Mutating a minibinder against an Arabidopsis MI domain

The binder covered a mostly helical, largely nonpolar surface with charged side chains along its edges. This surface belonged to the target, the MI domain of MA3 domain-containing translation regulatory factor 3 from Arabidopsis thaliana.

Target sequence: DYKKAAASIINEYFSTGDVDVAAADLIELGSSEYHPYFIKRLVSVAMDRHDKEKEMASVLLSALYADVINPNQIRDGFVLLLESADDFVVDIPDAVNVLALFLARAVVDDILPPAFLPRAAK

Starting binder, 63 residues in three helices: MSKEEIFEKRLKNYYGSLSGLKSKKDMSPLEIRKQNKERRKKSKEILEDPELRKAFIEAAKNA

Predicted starting complex, target first:
Amino acid sequence: DYKKAAASIINEYFSTGDVDVAAADLIELGSSEYHPYFIKRLVSVAMDRHDKEKEMASVLLSALYADVINPNQIRDGFVLLLESADDFVVDIPDAVNVLALFLARAVVDDILPPAFLPRAAK
Amino acid sequence: MSKEEIFEKRLKNYYGSLSGLKSKKDMSPLEIRKQNKERRKKSKEILEDPELRKAFIEAAKNA
């Protein structure tokens, strides 16, 4: 079950900070068509955590980019996150600002193309 | 010039040469930590620009 495995990988990663272990676990998990869900879940969990975990989430995304999760899947994961923004705001009043920070970091990290932003803002 | 081109040009003012950074395979742990710190700083600086902030906020709000 991809959802249970993803949650386990994410929880362990936030506990240890070990990027290489998380990457190896994700590769072994397989079912790469679900990787956009992994991205959504990782950031979603981080949004409700402290700044340290938010930084760790951005670090992991950059490490997984291209080698484990392809560029299109990174983009698709952010689409899923943005589609869920209204849900996040219910429990996290600052969710829009937090999402904006994750987006800005992804652009700076060169894992999300800048052109993504004008297109997403309908 | 398209809206996308204007946005990209403005954005490049904030992260300039960062796009030419080494692959993480070629970096020591210390170099990786330094790069991450610099990138975190730049992402916050981008959101201080009113026009760039507007684009990021609108994407997060209206997707």
């Amino acid at each position: 079950d991809y959802k249970k495995a993803a949650a386990s990988i994410i929880n362990e990663y936030f506990s240890t900070g070990d990027v290489d272990v998380a990457a190896a676990d994700l590769i072994e998990l397989g079912s790469s068509e679900y990787h956009p869900y992994f991205i959504k879940r990782l950031v979603s969990v981080a949004m409700d955590r402290h700044d340290k975990e938010k930084e760790m989430a951005s670090v992991l995304l950059s490490a997984l980019y291209a080698d484990v999760i392809n560029p299109n899947q990174i983009r698709d994961g952010f689409v899923l996150l943005l589609e869920s923004a209204d849900d996040f705001v219910v429990d996290i009043p600052d969710a829009v600002n937090v999402l904006a920070l994750f987006l800005a970091r992804a652009v700076v990290d060169d894992i999300l193309p800048p052109a993504f932003l004008p297109r997403a803002a309908k | 010039m398209s809206k996308e081109e204007i946005f990209e040009k403005r954005l490049k003012n904030y992260y300039g040469s960062l796009s030419g950074l080494k692959s993480k395979k070629d970096m020591s742990p210390l170099e990786i930590r330094k790069q991450n710190k610099e990138r975190r700083k730049k992402s916050k600086e981008i959101l201080e620009d009113p026009e760039l902030r507007k684009a990021f906020i609108e994407a997060a709000k209206n997707a």

All structures and binding outcomes here were model predictions, and experiments might show something different.

At the start, binder residues F7, L11 and Y15 in helix 1 covered the patch formed by target V107, P114, L117 and P118. Helix 2 ran past target A104, R105 and V108, and helix 3 set binder F56 among target A100, L103, A104, V107 and L117. Each trial began from the baseline, the best design up to that point. Below, residues belong to the binder unless marked as the target's.

Trial 1 combined E4Y, A59F and N62T. E4 had rested on target P118, while A59 and N62 had only grazed the target around A120. With these mutations, the complex was predicted to be less stable. Y4 kept its partner, F59 reached target L117, P118 and A121, and T62 hydrogen-bonded to the backbone of target L82. However, F7 lost target L117, so the added ring may have competed for surface already covered.

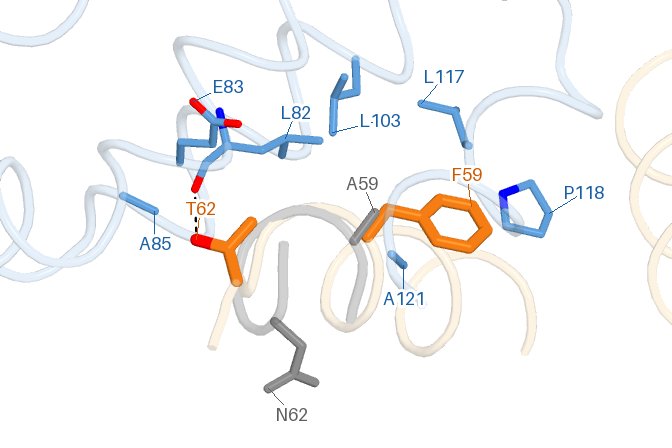
A59F and N62T near target L82, E83, L117, P118 and A121, with old side chains gray, new ones orange and target residues blue. The close-ups each come from a single predicted structure, whose polar contacts are dashed; the discussion ignores those that don't recur across predictions.

Trial 2 introduced K24Y, R39K and A55T. R39 in helix 2 had formed a salt bridge with target D109, while K24 and A55 had brushed target S62 and A121, respectively. The mutations yielded a tighter predicted binder, which became the baseline. K39 kept the salt bridge, Y24 made no lasting contact, and T55 settled against target L117 and P118. E58 and A59 also gained contacts, suggesting that helix 3 sat more snugly, though no single mutation could be credited.

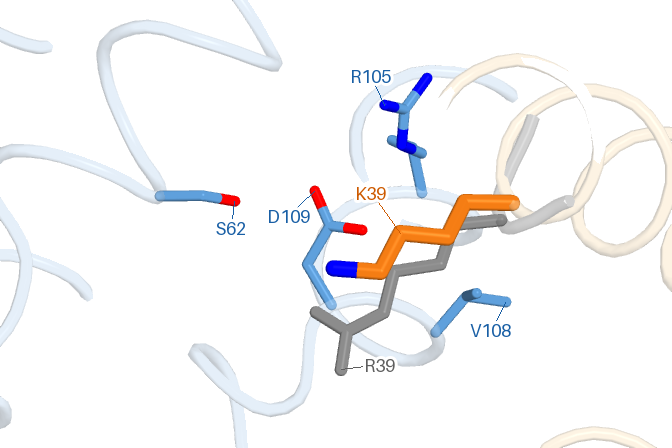
R39K with target S62, R105, V108 and D109.

Trial 3 made N13S, S17D and E45K, at positions with no steady hold on the target. The variant performed slightly better than the baseline in the predictions and was carried forward. The new residues also stayed off the target, and Y15 lost a hydrogen bond to target D110. The contacts did not explain the gain.

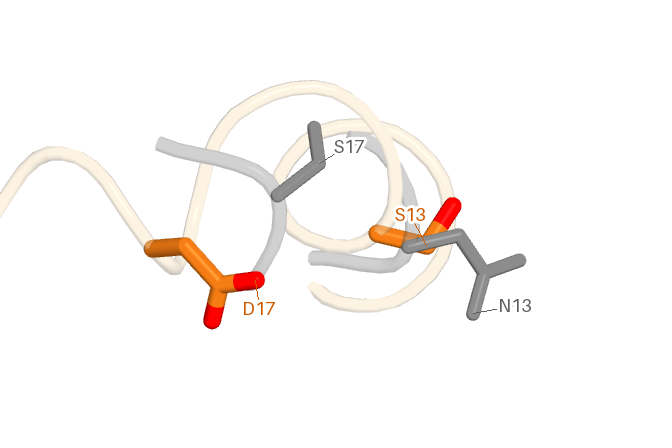
N13S and S17D, with no target residue near enough to draw.

Trial 4 tested L11V, S43A and A63N. L11 had lain against target V107 and P114, S43 against target A104 and R105, and the terminal A63 against target L82. Predicted recognition of the target was far poorer. The binder could not be placed reliably, leaving its contacts unknown. Shortening the leucine or removing the serine hydroxyl might have disturbed the central packing.

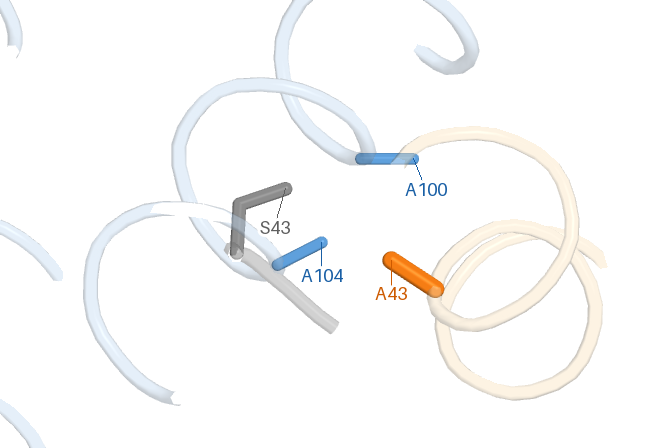
S43A near target A100 and A104, with the old binder laid onto the new pose.

Trial 5 brought in Y15V, R40Y and T55Y. Y15 had covered target V107 and V108, R40 had paired with target E55, and T55 had touched target L117 and P118. As a result of the mutations, computed affinity probably decreased. V15 only skimmed target V108, Y40 lacked the salt bridge, and Y55 kept target P118 alone. Thinner coverage of the nonpolar patch was a plausible cause.

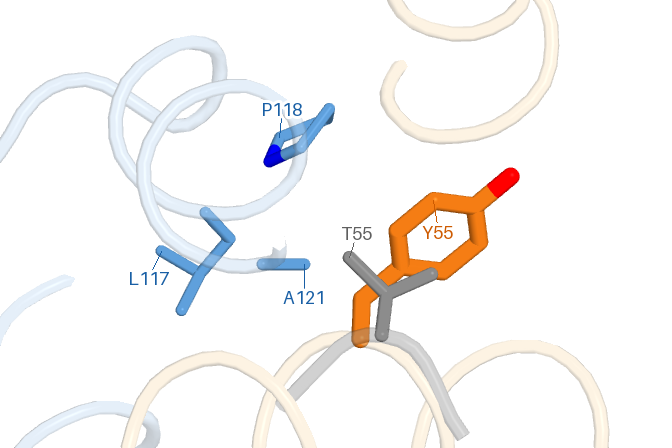
T55Y with target L117, P118 and A121.

Trial 6 combined E4N, E8L and T55H. The two helix 1 glutamates had leaned on target P118 and P114, respectively, and T55 on target L117 and P118. In the model, the set seemed to hurt binding badly. N4 and L8 still met the prolines, but H55 lost steady contact, and E58 and A59 let go of the target's A120–A121 stretch. A polar ring may have suited this nonpolar spot poorly, although the two lost charges could also have mattered.

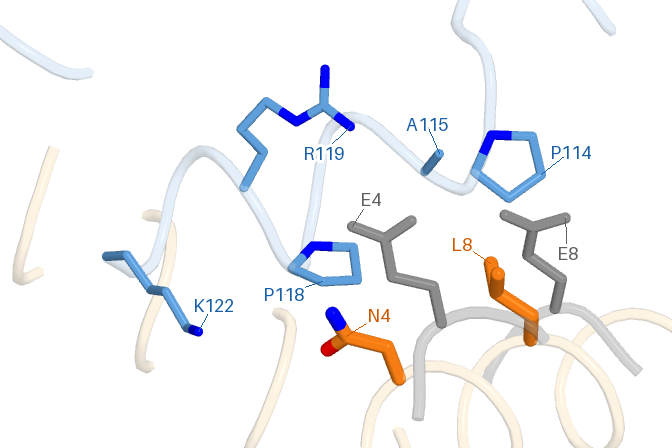
E4N and E8L with target P114, A115, P118 and R119.

Trial 7 introduced K12W, Y24F and L47W. K12 had grazed target P114, Y24 had no stable partner, and L47 in helix 2 had nestled against target A100, L101 and A104. Once the binder acquired these mutations, the modelled complex was far less stable, and no dependable arrangement emerged. Tryptophan may have been too bulky at position 47, where the target's alanines allowed a close approach.

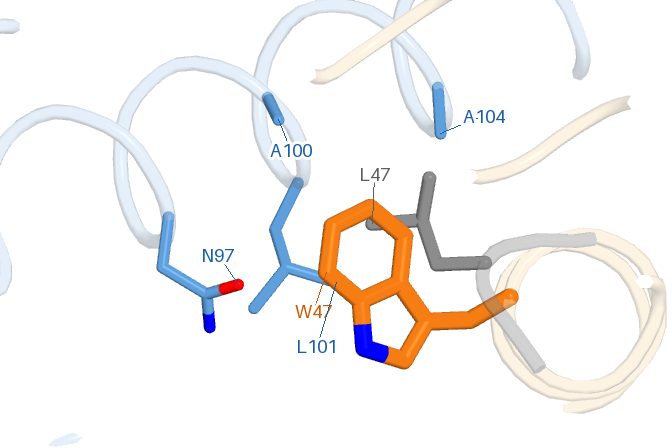
L47W with target N97, A100, L101 and A104.

Trial 8 made L18M, T55I and E58Y. Loop residue L18 had brushed target V108, T55 had met target L117 and P118, and E58 had touched target A121. The result was a binder predicted to be about equivalent to the baseline, which was retained. M18 and Y58 kept the old contacts, while I55 only skimmed target L117. F56 gained target V107, perhaps offsetting that loss.

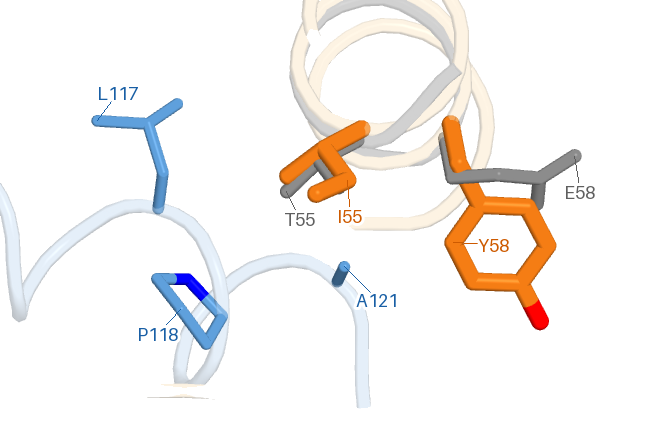
T55I and E58Y with target L117, P118 and A121.

Trial 9 tested S43Y, T55L and A63L. S43 had sat against target A104 and R105, T55 against target L117 and P118, and A63 against target L82. The variant was predicted to perform far worse than the baseline, and its position on the target was uncertain. Crowding by a tyrosine in a space that had held serine seemed a likely reason, but the leucines could not be excluded.

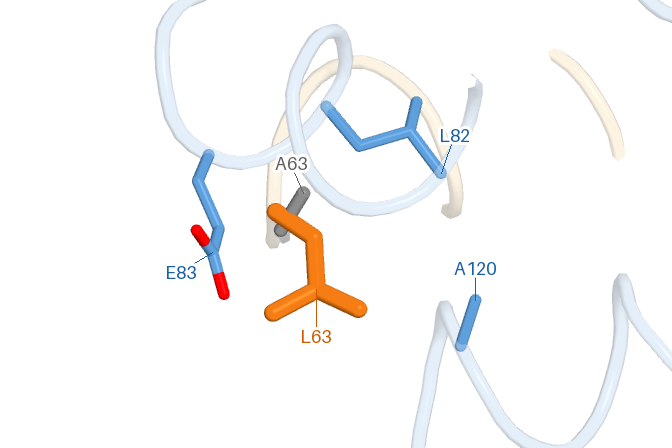
A63L with target L82, E83 and A120.

Trial 10 combined N36Y, R40Y and I57L. N36 had lightly touched target E55, V59 and R105, R40 had bridged to target E55, and I57 had rested on target V96 and N97. Modelled recognition was far poorer, with no trustworthy placement. Two rings a turn apart may have crowded helix 2, or the altered branching at position 57 may have fitted poorly.

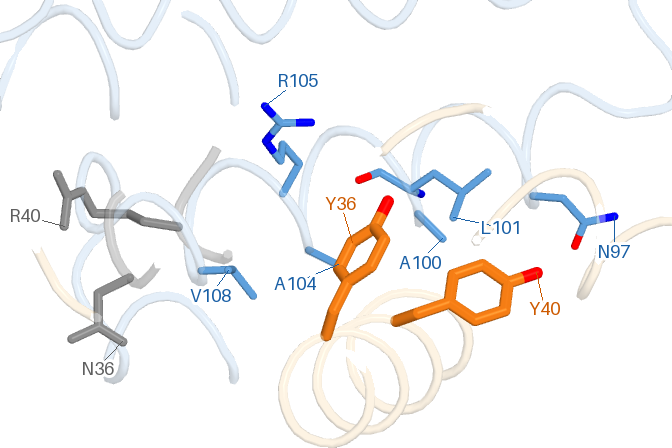
N36Y and R40Y with target L101, A104, R105 and V108, the old binder laid onto the new pose.

Trial 11 introduced R40K, N62K and A63I. R40 had paired with target E55 close to the like charge of target R105, N62 had hydrogen-bonded to the backbone of target A121, and A63 had met target L82. Predicted affinity roughly held, and the baseline stayed. K40 lost the salt bridge, K62 bonded to the backbone of target A121 and K122, and I63 shifted to target E83. Either the bridge was dispensable or the new contacts made up for it.

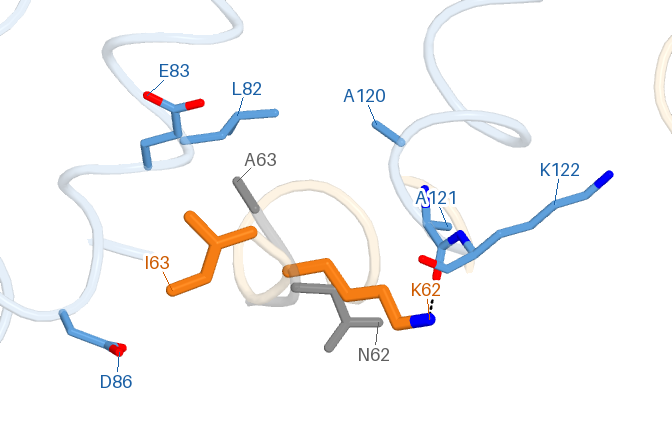
N62K and A63I with target L82, E83, A121 and K122.

Trial 12 made E4K, L11V and R40E. E4 had contacted target P118, L11 target V107 and P114, and R40 target E55. These mutations seemed to hurt predicted binding. K4 stayed on its proline, but V11 lost target P114 and scarcely reached target V107, while E40 faced the negative charge of target E55. Looser packing and repulsion may both have contributed.

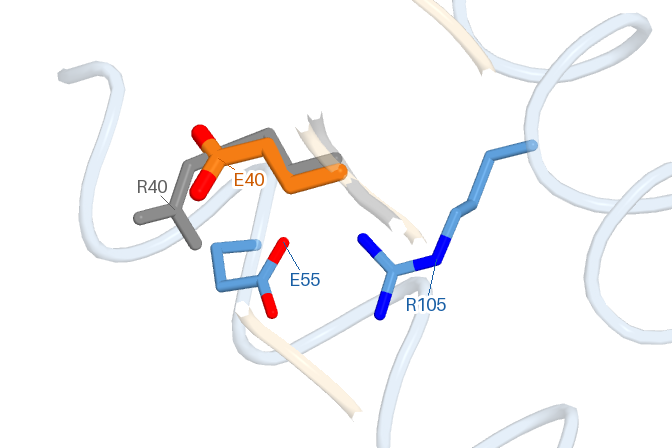
R40E with target E55 and R105.

Trial 13 tested Y15I, N36G and A63N. Y15 had covered target V107 and V108, N36 had grazed target E55, V59 and R105, and A63 had touched target L82. The complex was predicted to be more stable, and the variant became the baseline. I15 kept both valines, a natural match for an aliphatic side chain. N63 retained target L82 and added a hydrogen bond to the backbone of target A120, making it an unlikely sole cause of the loss in trial 4. I32 and Y24 reached target V59 and S62, respectively, possibly because glycine let that region move closer.

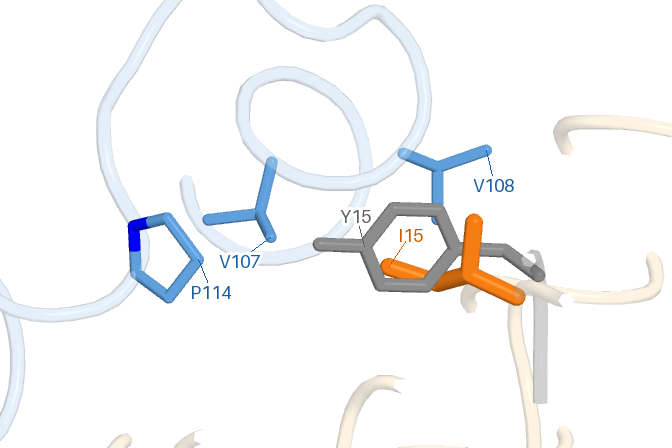
Y15I with target V107, V108 and P114.

Trial 14 combined I15Y, K39R and A59P. I15 had lain on target V107 and V108, K39 had paired with target D109, and A59 had touched target A120 and A121. The mutations yielded a far looser predicted binder that could not be positioned with confidence. Y15 and R39 had both been accommodated in the starting design, so suspicion fell on the proline, which lacks a backbone hydrogen-bond donor and could have distorted helix 3.

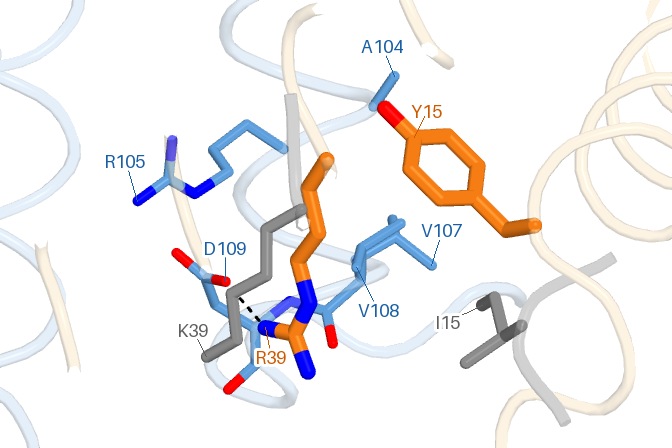
K39R and I15Y with target R105, V107, V108 and D109.

Trial 15 introduced S2I, Y24K and S43F. S2 had no steady contact, Y24 had rested on target S62 and A63, and S43 on target A104 and R105. The variant's computed performance was far worse than the baseline's, and its placement was unresolved. As in trial 9, a ring at position 43 may have pushed helix 2 off the target.

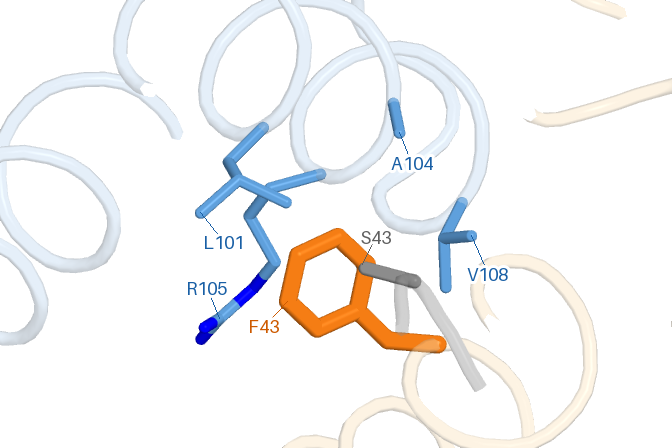
S43F with target L101, A104, R105 and V108.

The best design came from trial 13 and carried N13S, Y15I, S17D, K24Y, N36G, R39K, E45K, A55T and A63N. It was predicted to bind far better than the start, with moderate confidence in the modelled interface.

Final binder: MSKEEIFEKRLKSYIGDLSGLKSYKDMSPLEIRKQGKEKRKKSKKILEDPELRKTFIEAAKNN

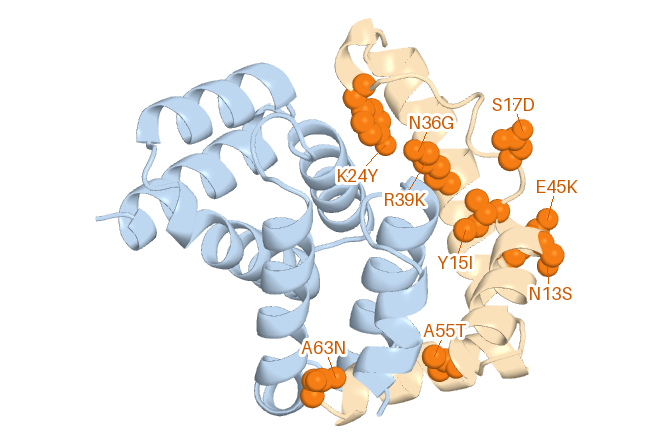
The whole final complex, with the target pale blue, the binder pale orange and side chains that differ from the start as orange spheres.

Because mutations always came in groups, preferences at single positions remained inferences. The predictions favored a closely fitted nonpolar core: F7 on target L117 and P118, a full-length leucine at 11 on target V107 and P114, isoleucine at 15 on target V107 and V108, and L47 and F56 around target A104. They also favored serine at 43, modest side chains such as T55 and A59 along the target's L117–A121 stretch, and polar residues at 62 and 63 able to bond to its backbone. At the rim, the favored design paired E4, K25, K39 and R40 with target R119, D67, D109 and E55, respectively. The predictions argued against replacing S43 with alanine or a ring, shortening L11, giving up E4, or making position 40 acidic. They likewise disfavored aromatic side chains at 40, 47, 55 or 59, and proline within helix 3.